The target is pyridoxamine 5'-phosphate oxidase from Nitrososphaerota, or possibly one domain of it: MHKVRFLKKQKILHLATIDSKGMPHLVPVWYKYIGKKFYIGTNTKTSKAKNIAKNNKICFCVDAGVWSPIDGMMGTGRAKLIRDNYKVKKIAGQILLRYFKTLKGKSAKQLLDQTNCVIEITPLKVTSWHY

The starting binder is a 120-residue nanobody: QVQLQESGGGLVQPGGSLRLSCAASGFTFGSLFEYWVRQAPEKGLEWVSTIFVVDGETYYKDSVKGRFTVSRDNAKNTLYLQMNSLKPEDAAQYYCATMAFYRGTFRTYRGQGTQVTVSS

Here is the predicted structure of the unmutated complex.
């Protein structure tokens, strides 16, 4: 499995974070993989952002579905929150262009307006499968 | 299908030890977290300990640190909780749980539980 091609092709990353009581929180997210890191647009009011602010250890999984060949990657990482508004809107725009043809549509504008934080994930240990 | 089966509960005196086991099967691609939660009568679920499957990093509730050890045997796909220096407040139904990938999605799975009773 070619790691970079796989990560640039897939659309959903499953992000697991740990809350203040040690309980896992799992959410599917849109992402972009650049420079060996994952970038995720979010809002500071979300559980994933609040959890990362207190404990930056995360797990992730990216998969290709349920039919053969079944490819996937999972791993651990450390997360940083980027809050600089200029950087956030720039990165969030780059992420959204993986899912929209343009940022000028109503849905893309609403998502960009709601985005005030970017999660930057540095992977630590990664494992993969191919069936 | 995905199955989790706990064992090793029982009656123990204060200060005693028990080792709980959780055998897992039926996952397509493995799990992200494995963890223990417990429930005493008329109380909600309380988190006890977590292990990250990929790198083995562990986390514990403050009240059990130094007394409890979570571990995993990858070959047997089995999660363990070694409980030492047991106290009456540790008495509860103990459940193992996981977040694992199955048929195109991540879900949480929880076993039926095993009872730990501490007499005094």
């Amino acid at each position: 499995m070619h790691k970079v091609r796989f990560l640039k092709k897939q659309k959903i990353l499953h992000l697991a974070t740990i809350d203040s009581k040690g309980m896992p929180h799992l959410v599917p997210v849109w992402y972009k993989y650049i420079g060996k890191k994952f970038y995720i647009g979010t809002n500071t009011k979300t559980s994933k952002a609040k959890n990362i602010a207190k404990n930056n250890k995360i797990c992730f999984c990216v998969d290709a579905g349920v039919w053969s060949p079944i490819d996937g990657m999972m791993g651990t990482g450390r997360a940083k929150l980027i809050r600089d508004n200029y950087k956030v809107k720039k990165i969030a725009g780059q992420i959204l262009l993986r899912y929209f043809k343009t940022l000028k549509g109503k849905s893309a504008k609403q998502l960009l307006d709601q985005t005030n934080c970017v999660i930057e994930i540095t992977p630590l240990k990664v494992t993969s499968w191919h069936y | 299908q995905v199955q989790l089966q706990e064992s090793g509960g029982g009656l123990v005196q204060p200060g005693g030890s028990l080792r709980l086991s959780c055998a897992a099967s039926g996952f397509t691609f493995g799990s992200l977290f494995e963890y223990w939660v417990r429930q005493a009568p008329e109380k909600g679920l309380e988190w006890v300990s977590t292990i990250f499957v990929v790198d083995g990093e562990t986390y514990y509730k403050d009240s059990v640190k130094g007394r409890f050890t979570v571990s995993r045997d990858n070959a047997k796909n089995t999660l363990y909780l070694q409980m030492n220096s047991l106290k009456p407040e540790d008495a509860a139904q103990y459940y193992c749980a996981t977040m694992a990938f199955y048929r195109g999605t991540f879900r949480t799975y929880r076993g039926q539980g095993t009872q730990v009773t501490v007499s005094s």

The site lies mostly on the target's strands. It combines nonpolar residues, including Ile18, Pro24, Leu26, Cys59, Met74 and Trp129, with the basic Lys57, Arg78 and Lys125 and the acidic Asp63. Numbering is sequential along each chain and follows no antibody scheme. All structures and outcomes here are computed, with nothing measured in a lab. Each variant is compared with its parent sequence, the best design up to that point.

With asparagine in place of the binder's Asp55 and tyrosine in place of Arg103, predicted binding is weaker than for the parent sequence. Asp55, in CDR2, forms a salt bridge with target Lys57 and a hydrogen bond to Thr76, while Arg103, in CDR3, only grazes target Val66. Losing the salt bridge is a plausible cost, but the variant cannot be placed reliably on the target.

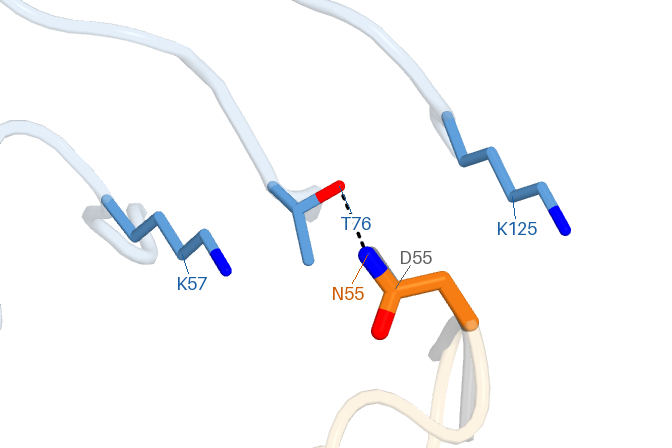
Asparagine in place of Asp55, with the old side chain gray, the new one orange, and target Lys57, Thr76 and Lys125 blue. Here and below, any dashes link polar atoms that lie close in one sampled model; the text goes by what most predictions agree on, which may be fewer bonds.

Isoleucine in place of Phe52, together with tyrosine in place of Phe106, is expected to weaken the complex. In the parent sequence, Phe52 of CDR2 rests on target Ile18, Lys57 and Cys59, and Phe106 of CDR3 on His14, Leu26 and Cys61. A smaller side chain or an added hydroxyl could disturb this packing, though there is no trustworthy structure to check.

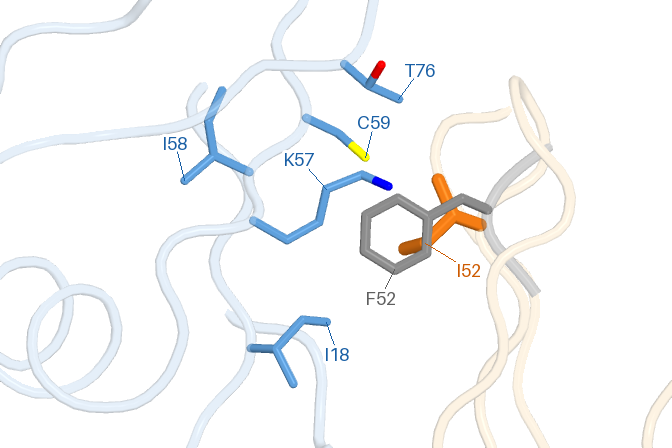
Isoleucine in place of Phe52, beside target Ile18, Lys57 and Cys59.

Per the model, glutamine in place of Glu57 with leucine in place of Gly104 probably impairs recognition of the target. The binder's Glu57, in CDR2, pairs with target Lys57 and Arg78, salt bridges that a neutral amide cannot make. Gly104, in CDR3, just brushes target Val66. The variant's position is uncertain, so either lost charge or added bulk could be responsible.

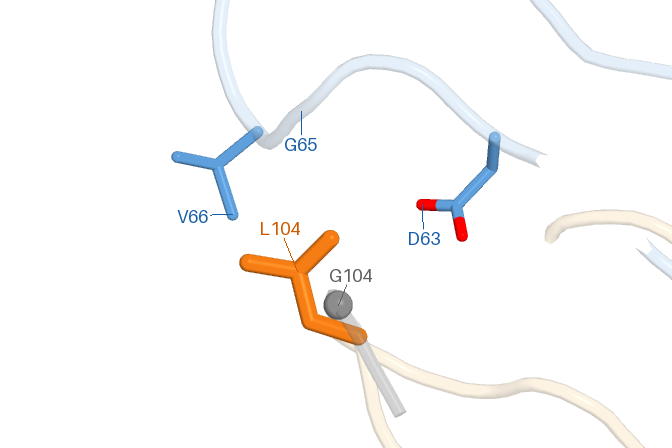
Leucine in place of Gly104, near target Asp63, Gly65 and Val66.

The binder is altered by methionine in place of Phe52 and threonine in place of Glu57. Its predicted grip is thereby loosened. This removes both the ring lying on target Ile18 and Cys59 and the charge facing Lys57 and Arg78, and no dependable binding geometry emerges. Both positions have now appeared twice in lower-ranked variants, though never alone.

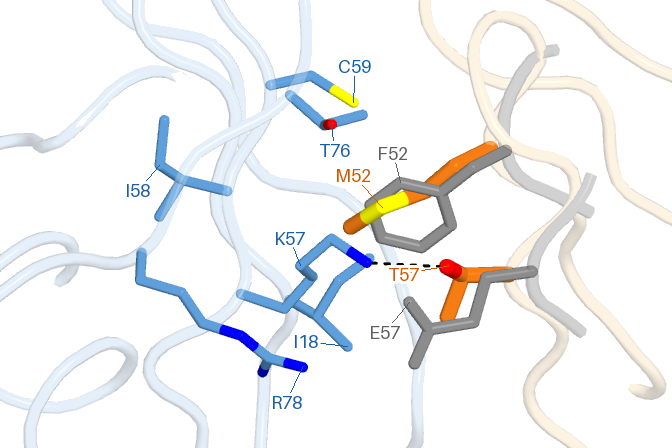
Methionine in place of Phe52 and threonine in place of Glu57, with target Ile18, Lys57, Cys59 and Arg78.

With phenylalanine in place of Gly30 and tyrosine in place of Val54, modelled binding is weaker, and the starting design remains the parent sequence. Gly30, in CDR1, skims target Met74, while Val54, in CDR2, sits against Met74 and Lys125. Two new rings may crowd this area, but the model offers no firm placement to confirm it.

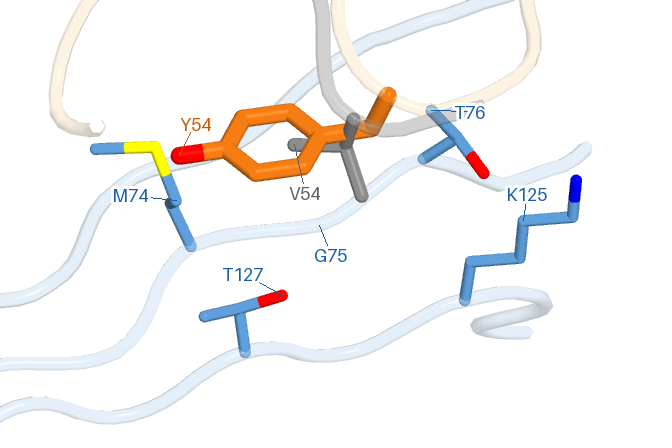
Tyrosine in place of Val54, near target Met74, Lys125 and Thr127.

Leucine in place of Val54, along with tyrosine in place of Phe101, is expected to strengthen the complex. Leucine keeps the contact with target Met74 and trades Lys125 for Gly75 and Thr127. In CDR3, Phe101 simply leans on target Asp63, whereas tyrosine also hydrogen-bonds to it and reaches Trp129. A longer aliphatic chain and a polar partner for the carboxylate could each help. Both mutations are carried forward.

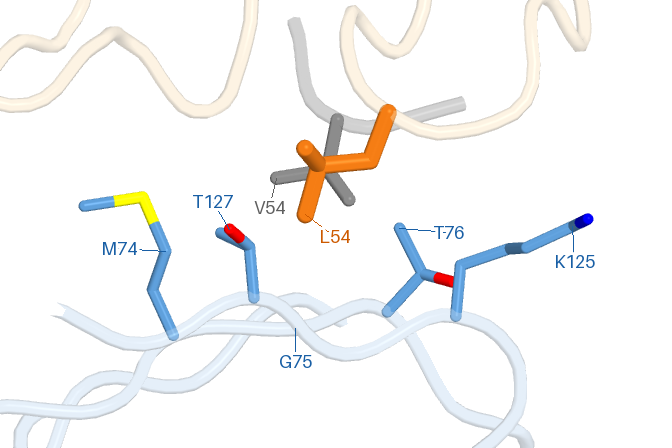
Leucine in place of Val54, with target Met74, Gly75, Lys125 and Thr127.

Per the model, isoleucine in place of Phe33 probably enhances recognition of the target. The CDR1 phenylalanine touches target Ala16, Ile18, Pro24 and Cys59, and isoleucine retains only Pro24 and Cys59. The gain belongs to this mutation alone, yet the reduced contact does not explain it. Perhaps a compact side chain lets its neighbours settle more comfortably. Ile33 joins the parent sequence.

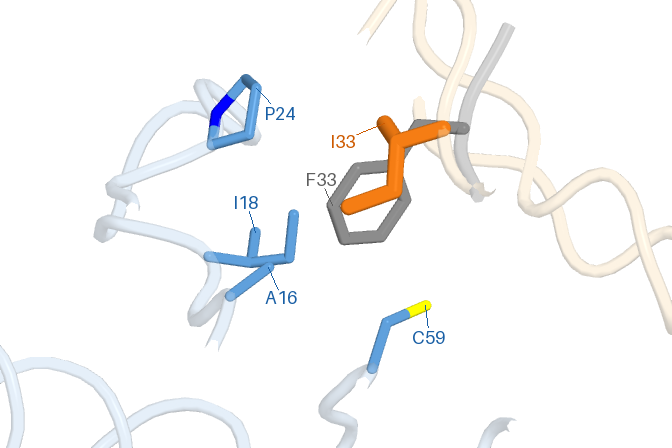
Isoleucine in place of Phe33, among target Ala16, Ile18, Pro24 and Cys59.

The binder's CDR3 is altered by serine in place of Tyr101 and arginine in place of Thr105. Its computed grip is thereby greatly tightened. Serine preserves the hydrogen bond to target Asp63 and the contact with Trp129, using much less space. Thr105 has no consistent partner, while arginine lightly touches Asp63 and may offer favorable charge.

Elsewhere, binder Arg103 gains a hydrogen bond to the backbone of target Val66, and binder Leu32 and Thr50 meet target Phe60 and Pro24 respectively, although Asp55 loses its hydrogen bond to target Thr76. This suggests a wider resettling that cannot be credited to either mutation alone. Both are kept.

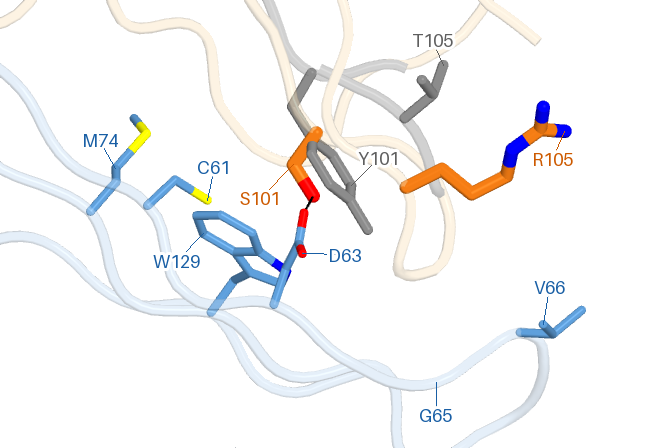
Serine in place of Tyr101 and arginine in place of Thr105, with target Asp63, Val66 and Trp129.

With glutamate in place of both Asp55 and Ser101, predicted binding is far weaker than for the parent sequence. Glu55 hydrogen-bonds to target Thr76 but lacks the salt bridge to Lys57, so conserving a charge need not conserve its pairing. Glu101 gives up the hydrogen bond to target Asp63 and brings a negative charge close to it, a likely source of repulsion. Binder Leu54 also slips off target Met74 and Thr127.

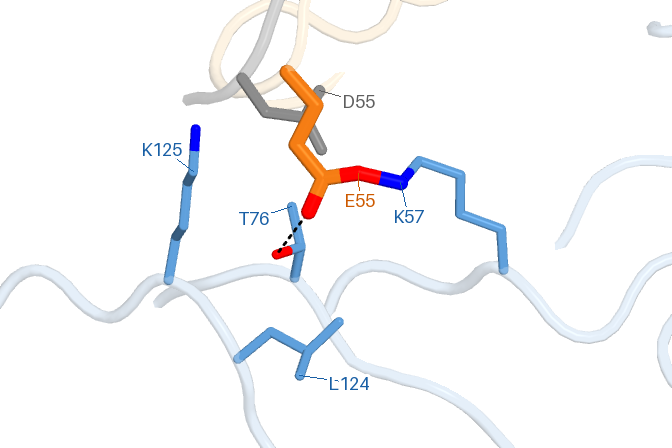
Glutamate in place of Asp55, near target Lys57, Thr76 and Lys125.

Isoleucine in place of Met99 is expected to weaken the complex. Either side chain at this CDR3 position lies against target Pro24 and Leu26, so the local contacts give no explanation. Farther away, binder Ser101 loses its hydrogen bond to target Asp63, while binder Asp55 regains one to Thr76. Branching near the backbone may shift the loop unfavorably.

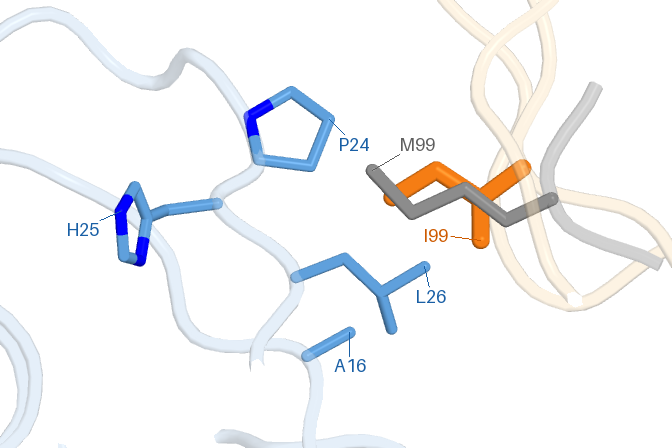
Isoleucine in place of Met99, beside target Pro24, His25 and Leu26.

Per the model, tyrosine in place of Phe29 probably leaves recognition of the target intact. Both rings at this CDR1 position nestle against target Ile70, Trp129 and Tyr131, although binder Arg103 loses touch with Ile70 in the variant. The hydroxyl seems tolerated without adding anything, and the parent sequence keeps Phe29.

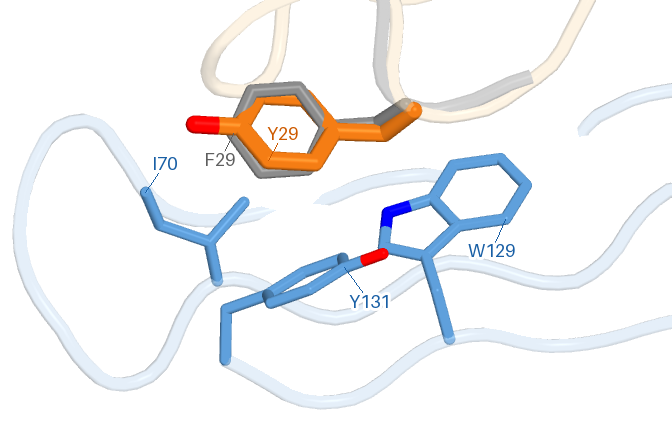
Tyrosine in place of Phe29, with target Ile70, Trp129 and Tyr131.

The binder is altered by tryptophan in place of Met99. Its modelled grip is thereby loosened. Tryptophan keeps target Pro24 and Leu26 and adds Ala16 and His25, so the amount of contact is a poor guide here. Taken with the isoleucine result, this suggests that methionine's slender, flexible chain suits the space better than a branched or bulky one.

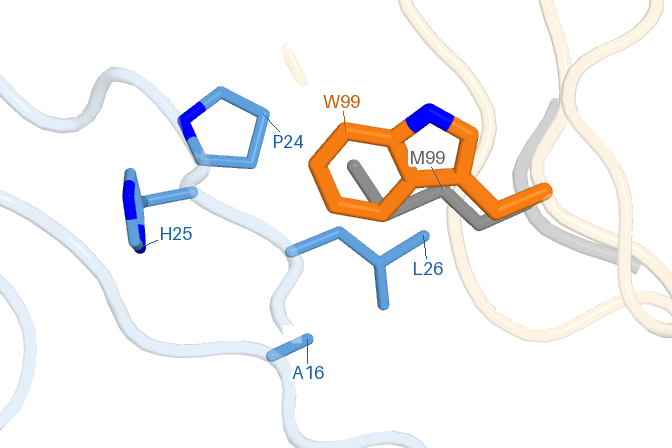
Tryptophan in place of Met99, among target Ala16, Pro24, His25 and Leu26.

With methionine in place of Phe29 and histidine in place of Gly104, computed binding is weaker than for the parent sequence. Methionine meets the same target residues as the ring it replaces. Histidine retains glycine's backbone hydrogen bond to target Gly65 and adds packing along Ala64, Gly65 and Val66. The cost may lie elsewhere, since binder Leu54 leaves target Met74 and Thr127, and binder Thr50 leaves Pro24.

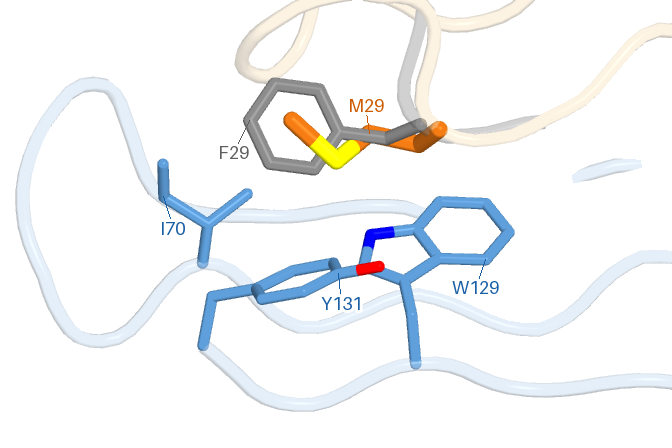
Methionine in place of Phe29, beside target Ile70, Trp129 and Tyr131.

Valine in place of Gly30, combined with aspartate in place of Leu54, is expected to weaken the complex. Valine makes fuller contact with target Met74 than glycine does. Aspartate, however, abandons leucine's partners, Met74, Gly75 and Thr127, for a hydrogen bond to target Thr76. Lost nonpolar packing is a reasonable explanation, although valine could also strain a backbone suited to glycine.

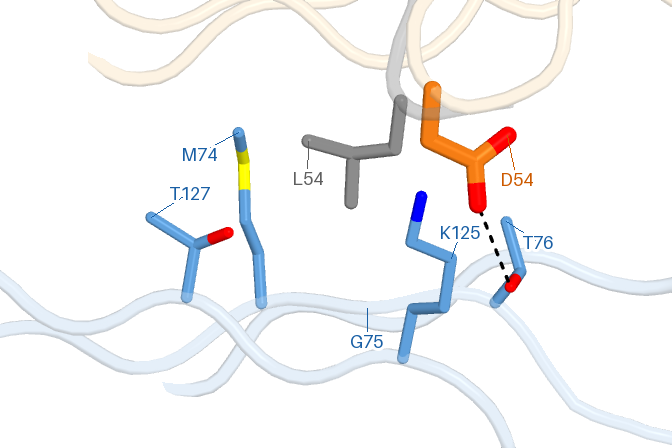
Aspartate in place of Leu54, near target Met74, Gly75, Thr76 and Thr127.

Per the model, tryptophan in place of Leu32 with aspartate in place of Tyr35 probably impairs recognition severely. Both positions are in CDR1, where Leu32 fits against target Cys59, Phe60 and Met74, and Tyr35 covers Met23 and Pro24. The variant has no reliable docked structure. Overfilling one nonpolar patch and putting a charge against the other are both plausible causes.

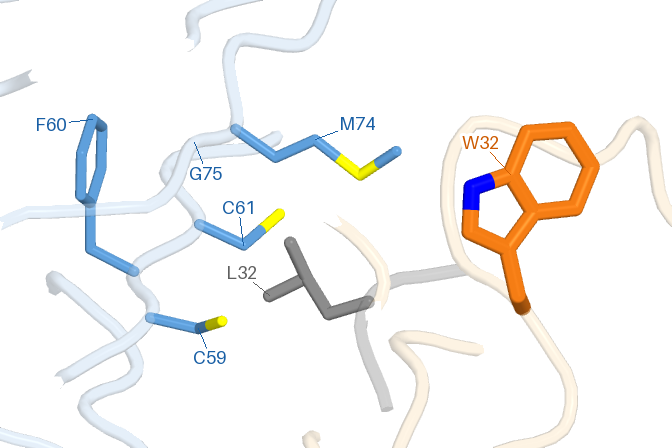
Tryptophan in place of Leu32, with the variant overlaid on the parent's pose beside target Cys59, Phe60 and Met74.

The binder is altered by asparagine in place of Arg103 and lysine in place of Phe106. Its predicted grip is thereby loosened. Asparagine hydrogen-bonds with target Asp63 and Gly65, but lacks arginine's bond to the Val66 backbone and its contact with Ile70. Lysine hydrogen-bonds with target His14 and Leu26, but loses the ring's packing against His14 and Cys61. Binder Ser101 also packs less fully. The new polar contacts apparently do not repay these losses.

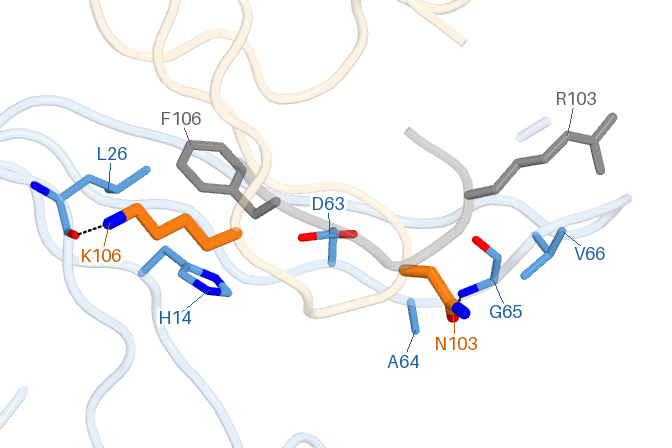
Asparagine in place of Arg103 and lysine in place of Phe106, with the parent overlaid on the variant's pose near target His14, Leu26, Asp63, Gly65 and Val66.

With aspartate in place of Arg105, modelled binding is weaker than for the parent sequence. Both residues make only glancing contact with target Asp63, so packing does not account for the difference. Charges act over a distance, however, and this single mutation plausibly turns attraction into repulsion.

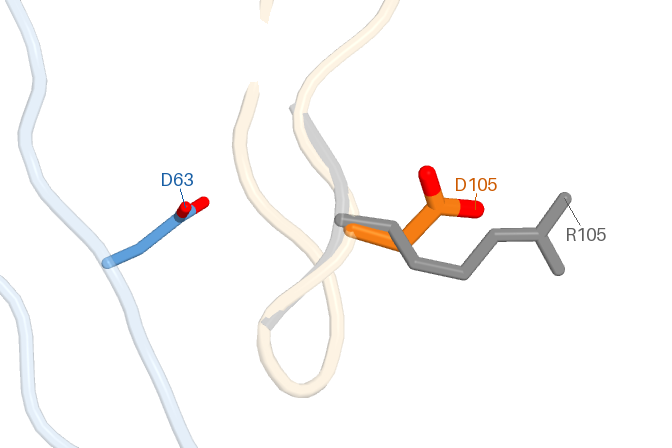
Aspartate in place of Arg105, near target Asp63.

The best design overall has isoleucine in place of Phe33, leucine in place of Val54, serine in place of Phe101 and arginine in place of Thr105. It ranks far above the start in the predictions, with a confidently modelled interface: QVQLQESGGGLVQPGGSLRLSCAASGFTFGSLIEYWVRQAPEKGLEWVSTIFVLDGETYYKDSVKGRFTVSRDNAKNTLYLQMNSLKPEDAAQYYCATMASYRGRFRTYRGQGTQVTVSS

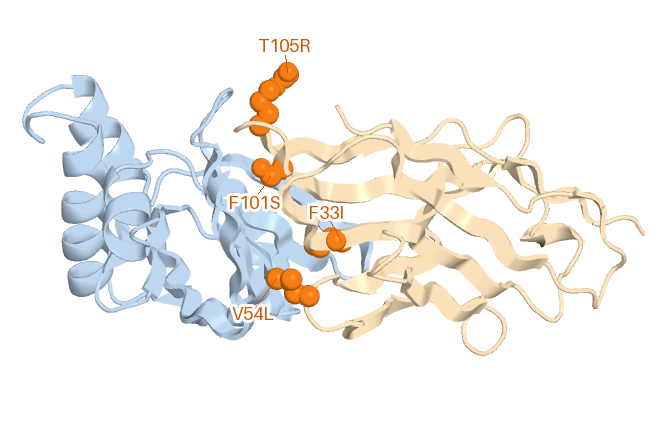
The whole final complex, with the target pale blue, the binder pale orange and the side chains that differ from the start as orange spheres.

Against this target, the predictions favor a broad nonpolar face with closely matched side-chain sizes. In CDR1, that means phenylalanine or tyrosine at position 29 against target Ile70, Trp129 and Tyr131, and isoleucine over phenylalanine at 33 against Pro24 and Cys59. At 99, beside target Pro24 and Leu26, methionine is preferred to isoleucine or tryptophan. Binder Leu32 and Leu54 cover target Met74, while the rings of Tyr35, Phe52 and Phe106 extend the packing, though the evidence for these comes from paired mutations. Framework Trp47, never varied, lies along target Lys21 to Met23.

Around that face, the predictions favor complementary polar groups: binder Asp55 and Glu57 facing target Lys57, a small hydrogen-bond donor at 101 and arginine at 105 near target Asp63, and binder Arg103 and Gly104 bonding to the target backbone at Val66 and Gly65. They argue against acidic residues near Asp63 and, less directly, against charges on the nonpolar patches or large rings around Met74.